Designing a minibinder against a DUF4145 protein

The target was a DUF4145 domain-containing protein from Alteromonadales. Its binding site was a broad, mostly helical surface with hydrophobic patches bordered by charged residues.

Target sequence: MAMMILSKAEIARIQIEKAVYLYAIENNYVCAITLAGAAEELLGNIIKESGGKSVIGEVYEDFLCEYNKFSNFSDDLNTIRNELKHSHKNPNLDHEINIGEDDCVIMLYRALASYAKAVGTPTIKMVACWELLKRKHEKIFPNSKYPTQAC

Starting minibinder, 69 residues: EEDFEIRLLKIVIAEDGTMDPAEFAKAFEFISESAADYFEDFYEMAKKDLFEYLREHWRRRGRRKDKKK

Predicted starting complex, target first:
């Protein structure tokens, strides 16, 4: 029986496209964040090993007034993802985590942007996801332009 | 629009062999035509939307974190 032979790009694509389905069809935010978060981390590491800056590293440049260290910015962005994979901060089975749709949307945007930066071209499902996200939160993103320098 | 959203959902749920080839080709053509500039600038646009969403989301969450009573 043949084994699956997959590139890192193919792995990330599969993870992101399944995460999109989990979010849009099943409202399964836990699993969607888990898969999109794994893809984003994989792509971000590849980008950094190639000498580039990860997507959250680029976005951090627009939050320098709020965060004087990238690690503090990164920790805040990763709170939910880390709670889904690790228990060292809260090693109690009854510890409750508040997970909202917004947490999933943020992770999906991170993964979509990371895939486009690392691979260069989104898939049609990724474009469809992006349009769904945009329409769902349309009043938050009216005529968007990238911000200039932070502060 | 509902018709546009229904097309988007059909693309999202499509698996190998679940959407007939003509229907898939039509959905792909529609997305490509309506998002041509988006495909070329998708990274920048997705990054911009990520920033805008984070700014709004953290304003809401940051206030909860920083409350002192």

The binder's first two helices lay against a patch that included target I124, V127, A128 and L132. Its third helix ran from target W130 past Y109 toward the aromatic F63, Y67 and F73 and the acidic D102 and D103. All structures and changes in binding described here were computed, not measured. Each mutant was made from, and compared with, the best design so far, called the incumbent.

The replacement L9E lowered predicted affinity. In the binder's first helix, L9 had rested against target L132, and with glutamate there the binder could not be placed reliably. A charge was probably a poor partner for that hydrophobic side chain. The starting design remained the incumbent.

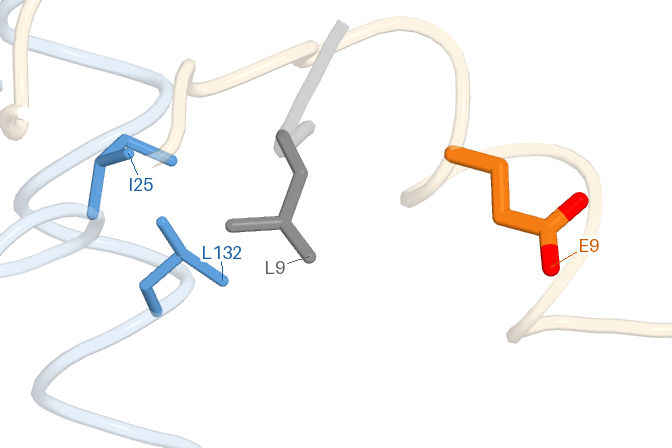
L9E is overlaid on the earlier pose, with the old side chain gray, the new one orange, and target I25 and L132 blue. These views use one predicted model apiece and draw its polar contacts as dashes; the text goes by what most predictions agree on, which may be fewer bonds.

With Y53R, predicted affinity rose, and this mutant became the incumbent. The tyrosine in the third helix had hydrogen-bonded to target D102 and touched V105, I106, Y109, H137 and F141. Arginine stayed against target Y109 and H137 and formed a salt bridge with D102, suggesting that a positive charge suited this acidic edge. The binder also shifted, pairing its E5 with target R135, so the gain may not have been purely local.

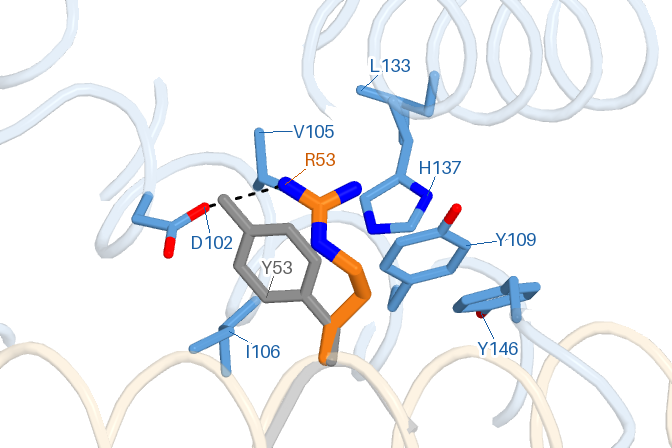
Y53R is shown with target D102, V105, I106, Y109 and H137.

Predicted affinity fell with I6L. In the incumbent's first helix, I6 lay against target L132 and R135. Leucine made no lasting contact, the binder moved, and its E5 lost the salt bridge to target R135. The two side chains are equal in size, so the position of the branch may have mattered.

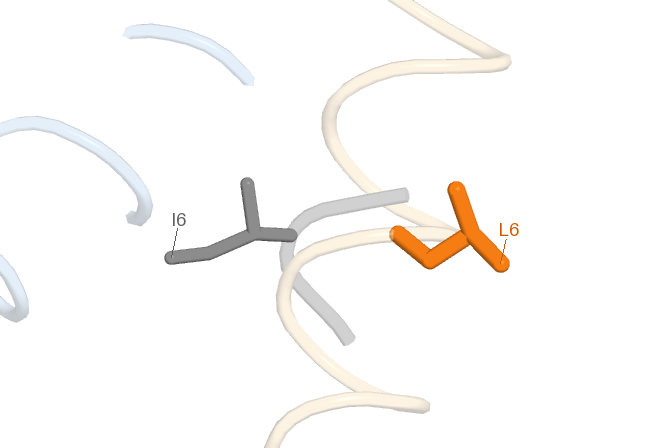
I6L is shown with the old binder overlaid on the new pose.

A mutant combining L9E, Y38S and W58K sent predicted affinity sharply down. Binder L9 had touched target A128, E131 and L132, while binder Y38 had met target W130 and hydrogen-bonded to E131. Neither successor held a steady contact. Binder K58 gained a hydrogen bond to target Y67 and a salt bridge with D76, but gave up tryptophan's contacts with target F63, F73 and L77. The new polar bonds apparently could not repay the lost packing, though the cost could not be divided among the replacements.

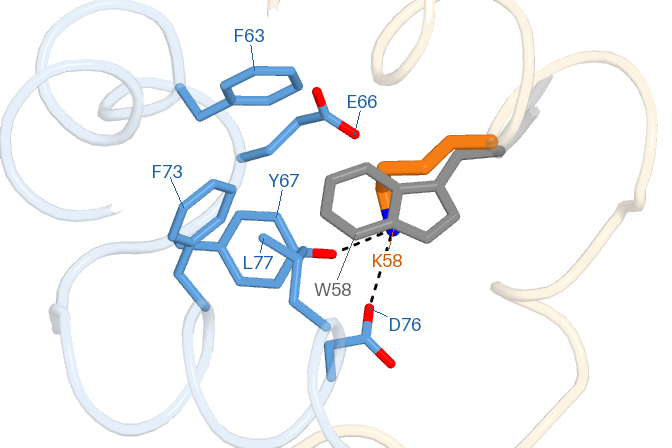
W58K is shown with target F63, Y67, F73, D76 and L77.

Together, K10F, F30D and S34Y caused a large fall in predicted affinity. Binder K10 had leaned on target I25, whereas phenylalanine found no stable partner. In the second helix, position 30 lost its glancing contact with target R135, and Y34 only grazed the target, as serine had. The binder shifted, and no single replacement could be blamed.

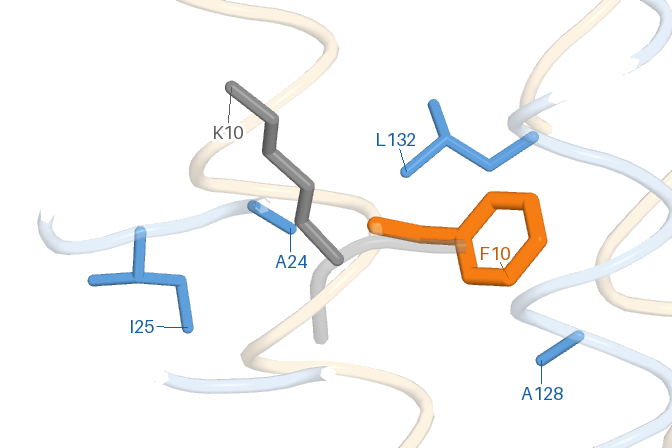
K10F is shown with target A24, I25, A128 and L132.

L54V lowered predicted affinity steeply. Both leucine and valine reached target F63, L77 and I106 from the third helix, so the partners alone did not explain the loss. Valine is shorter and less favorable in a helix, and may have filled this hydrophobic space less well.

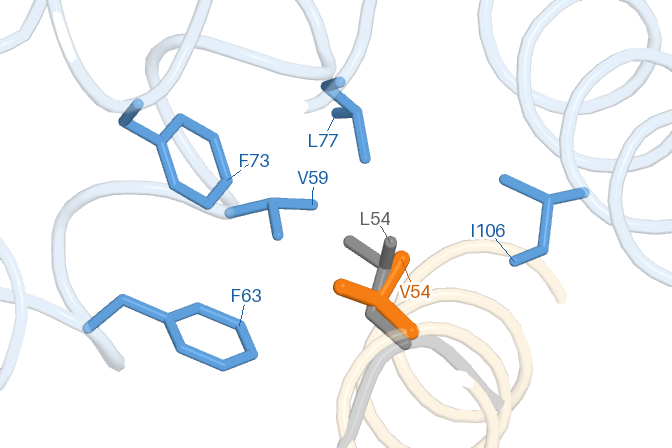
L54V is shown with target V59, F63, F73, L77 and I106.

For the mutant carrying M45F, E52D and R61I, predicted affinity fell greatly. Along the third helix, M45 had touched target W130, E52 had touched target Y146, and R61 had formed a salt bridge with target D103. Isoleucine cannot make that bridge, but the mutant had no trustworthy placement on the target, leaving the cause unresolved.

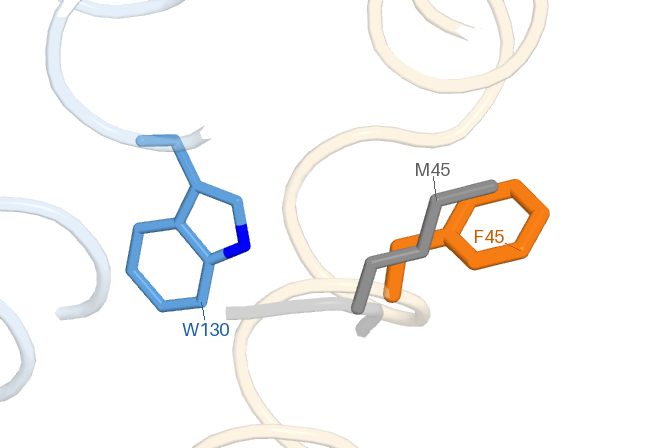
M45F is shown with target W130.

F30L brought a large drop in predicted affinity. The phenylalanine in the second helix had only brushed target R135, and leucine made no consistent contact. Binder H57 also lost its hydrogen bond to target D102. These changes hardly accounted for the size of the fall, and the ring may have supported the binder's own fold.

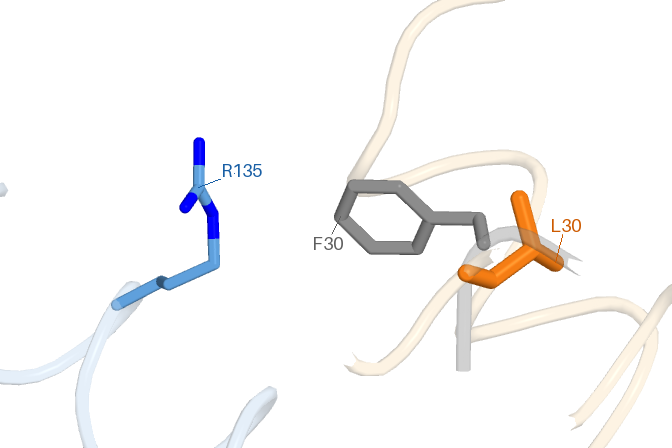
F30L is shown with target R135.

Predicted affinity dropped sharply with L9K. Leucine had sat against target A128, E131 and L132, while the lysine mutant could not be positioned with confidence. Charges of both signs had now fared poorly here, which pointed to a need for a hydrophobic side chain.

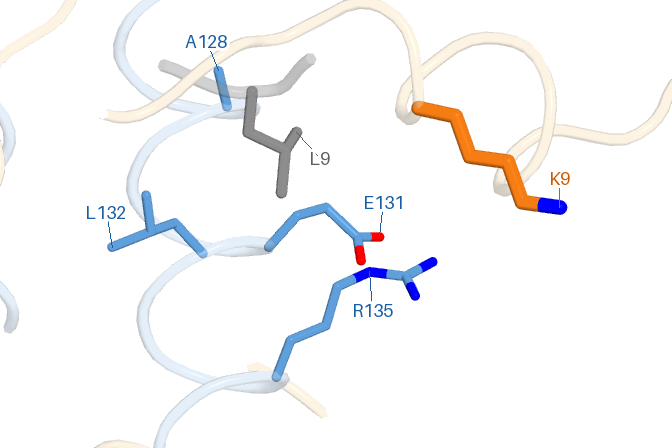
L9K is overlaid on the earlier pose, beside target A128, E131, L132 and R135.

The D49E mutant had far lower predicted affinity. Aspartate in the third helix had touched target Y109 and hydrogen-bonded to W130. Glutamate touched both but lacked the hydrogen bond, and the binder shifted. Since the charge was unchanged, the extra methylene probably put the carboxylate out of position.

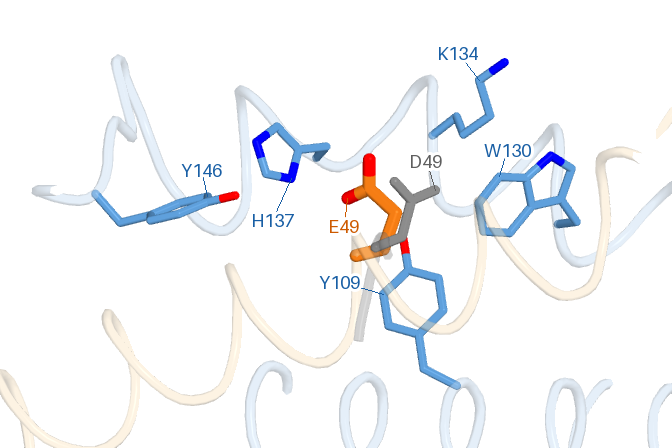
D49E is shown with target Y109, W130, K134, H137 and Y146.

With I13E, predicted affinity fell a long way. From the first helix, isoleucine had nestled among target V20, Y21, A24, A128 and C129. Glutamate kept only target Y21 as the binder moved, consistent with the cost of burying a charge in a nonpolar pocket.

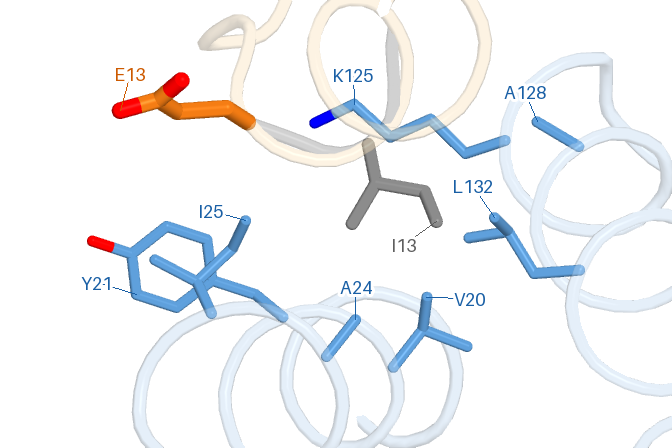
I13E is shown with target V20, Y21, A24, I25 and A128.

I31A reduced predicted affinity greatly. Isoleucine in the second helix had covered target I124 and A128, whereas alanine held neither and the pose changed. A lone methyl group was probably too short to reach that patch.

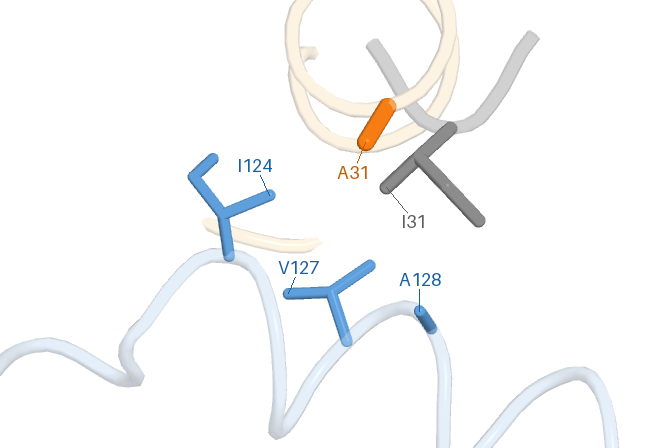
I31A is shown with target I124, V127 and A128.

K65M left predicted affinity about level. Lysine in the fourth helix had touched target E66, and methionine touched F63 as well. Meanwhile, binder R60 gained a salt bridge with target D102 as binder H57 lost its hydrogen bond there. The changes may have offset one another, and the Y53R design remained the incumbent.

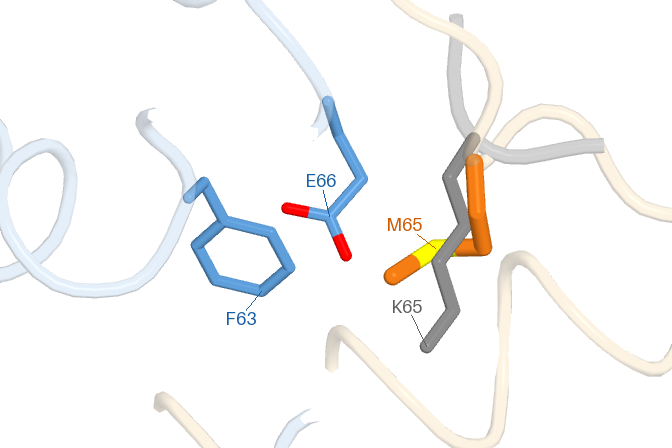
K65M is shown with target F63 and E66.

A steep fall in predicted affinity followed E15I. This binder loop residue had been linked to target K125 by a backbone hydrogen bond, which gave way to simple packing. The branched isoleucine may have altered the loop's shape, and it also removed a negative charge near that lysine.

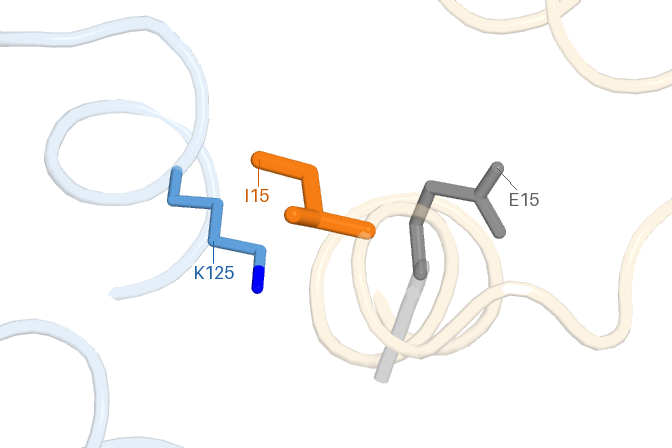
E15I is shown with target K125.

F42P raised predicted affinity and joined Y53R in the incumbent. Phenylalanine had contacted target L112, A116, P122, V127 and W130, of which proline kept only A116 and P122, so the local contacts did not explain the gain. Proline often disrupts helices but can suit their first turn, and this position lay near the start of the third helix. It may have let its neighbors settle better, since binder A35 now reached target W130 and binder Y38 reached target P122.

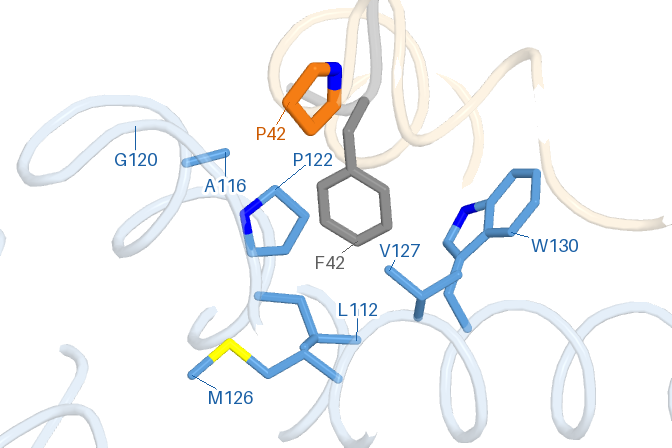
F42P is shown with target L112, A116, P122, V127 and W130.

Predicted affinity went down with I13L. In the new incumbent, isoleucine touched target V20, Y21, A24, I25 and A128. Leucine retained target V20 and A128 but exchanged the others for K125 and C129. Taken with I13E, this suggested that the pocket selected for shape as well as hydrophobicity.

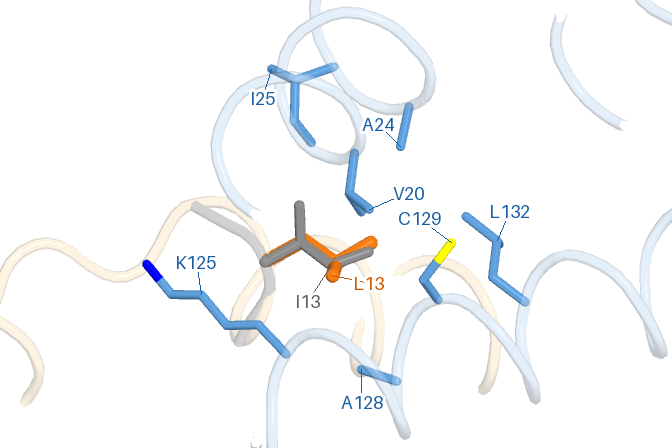
I13L is shown with target V20, A24, I25, K125, A128 and C129.

V12I lowered predicted affinity. Valine in the first helix had fitted against target I124, K125 and A128, while isoleucine met target V20 and A128. Binder D3 and E5 also lost their respective salt bridges with target K139 and R135, although E5 picked up K139. The extra bulk may have unsettled a close fit.

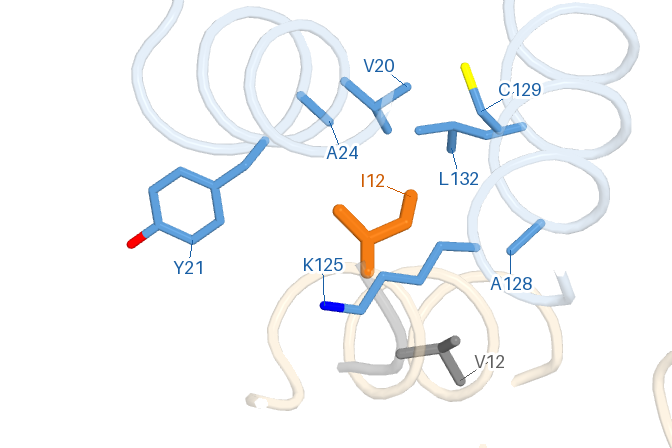
V12I is shown with target V20, Y21, K125 and A128.

When A35N, A46G and H57Y were made together, predicted affinity rose, and the mutant became the incumbent. Binder position 35 exchanged target W130 for V127, and G46 only skimmed target A113, where alanine had been seated. Binder H57 had hydrogen-bonded to target D102 and touched I106. Tyrosine instead bonded to target D103 and spread across D102, I106 and F141, while binder R53 gained a hydrogen bond to target H137. The larger ring plausibly helped, but none of these replacements was tested alone.

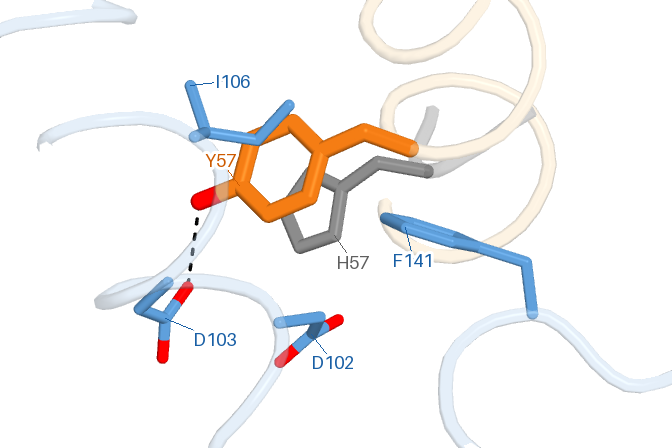
H57Y is shown with target D102, D103, I106 and F141.

The best design overall carried A35N, F42P, A46G, Y53R and H57Y. Its predicted affinity was far above that of the starting design, and its interface was modelled with confidence.

Final sequence: EEDFEIRLLKIVIAEDGTMDPAEFAKAFEFISESNADYFEDPYEMGKKDLFERLREYWRRRGRRKDKKK

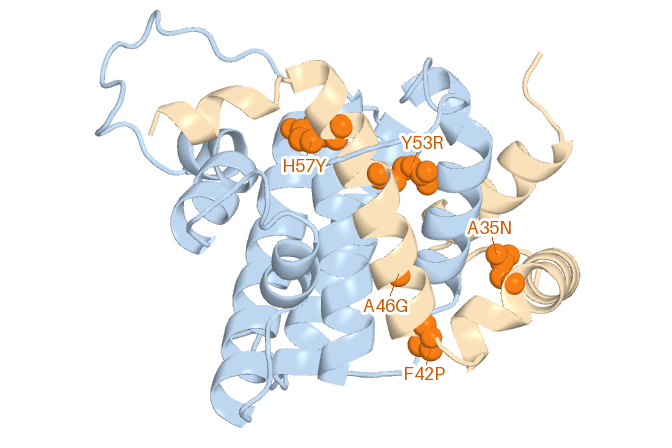
The final complex is shown with the target pale blue, the binder pale orange, and side chains that differ from the start as orange spheres.

Against this target, the predictions favored closely fitted hydrophobic side chains at binder I6, L9, V12, I13 and I31, covering the surface around target V20, I124, A128 and L132. They also favored binder L54 against target F63 and I106 and, less certainly, W58 among the target's aromatic residues. Binder E15 and D49 were best retained, as was F30 despite its slight contact.

Near target D102, D103 and H137, the predictions favored arginine at binder position 53, although in the final model binder R60 and R61 supplied the salt bridges there. They also favored proline at binder position 42, and Y57 in combination with N35 and G46. The changes to avoid were charges at binder positions 9 and 13, shorter side chains at 31 and 54, and seemingly conservative replacements at 6, 12, 13 and 49, where small differences in shape lowered predicted affinity.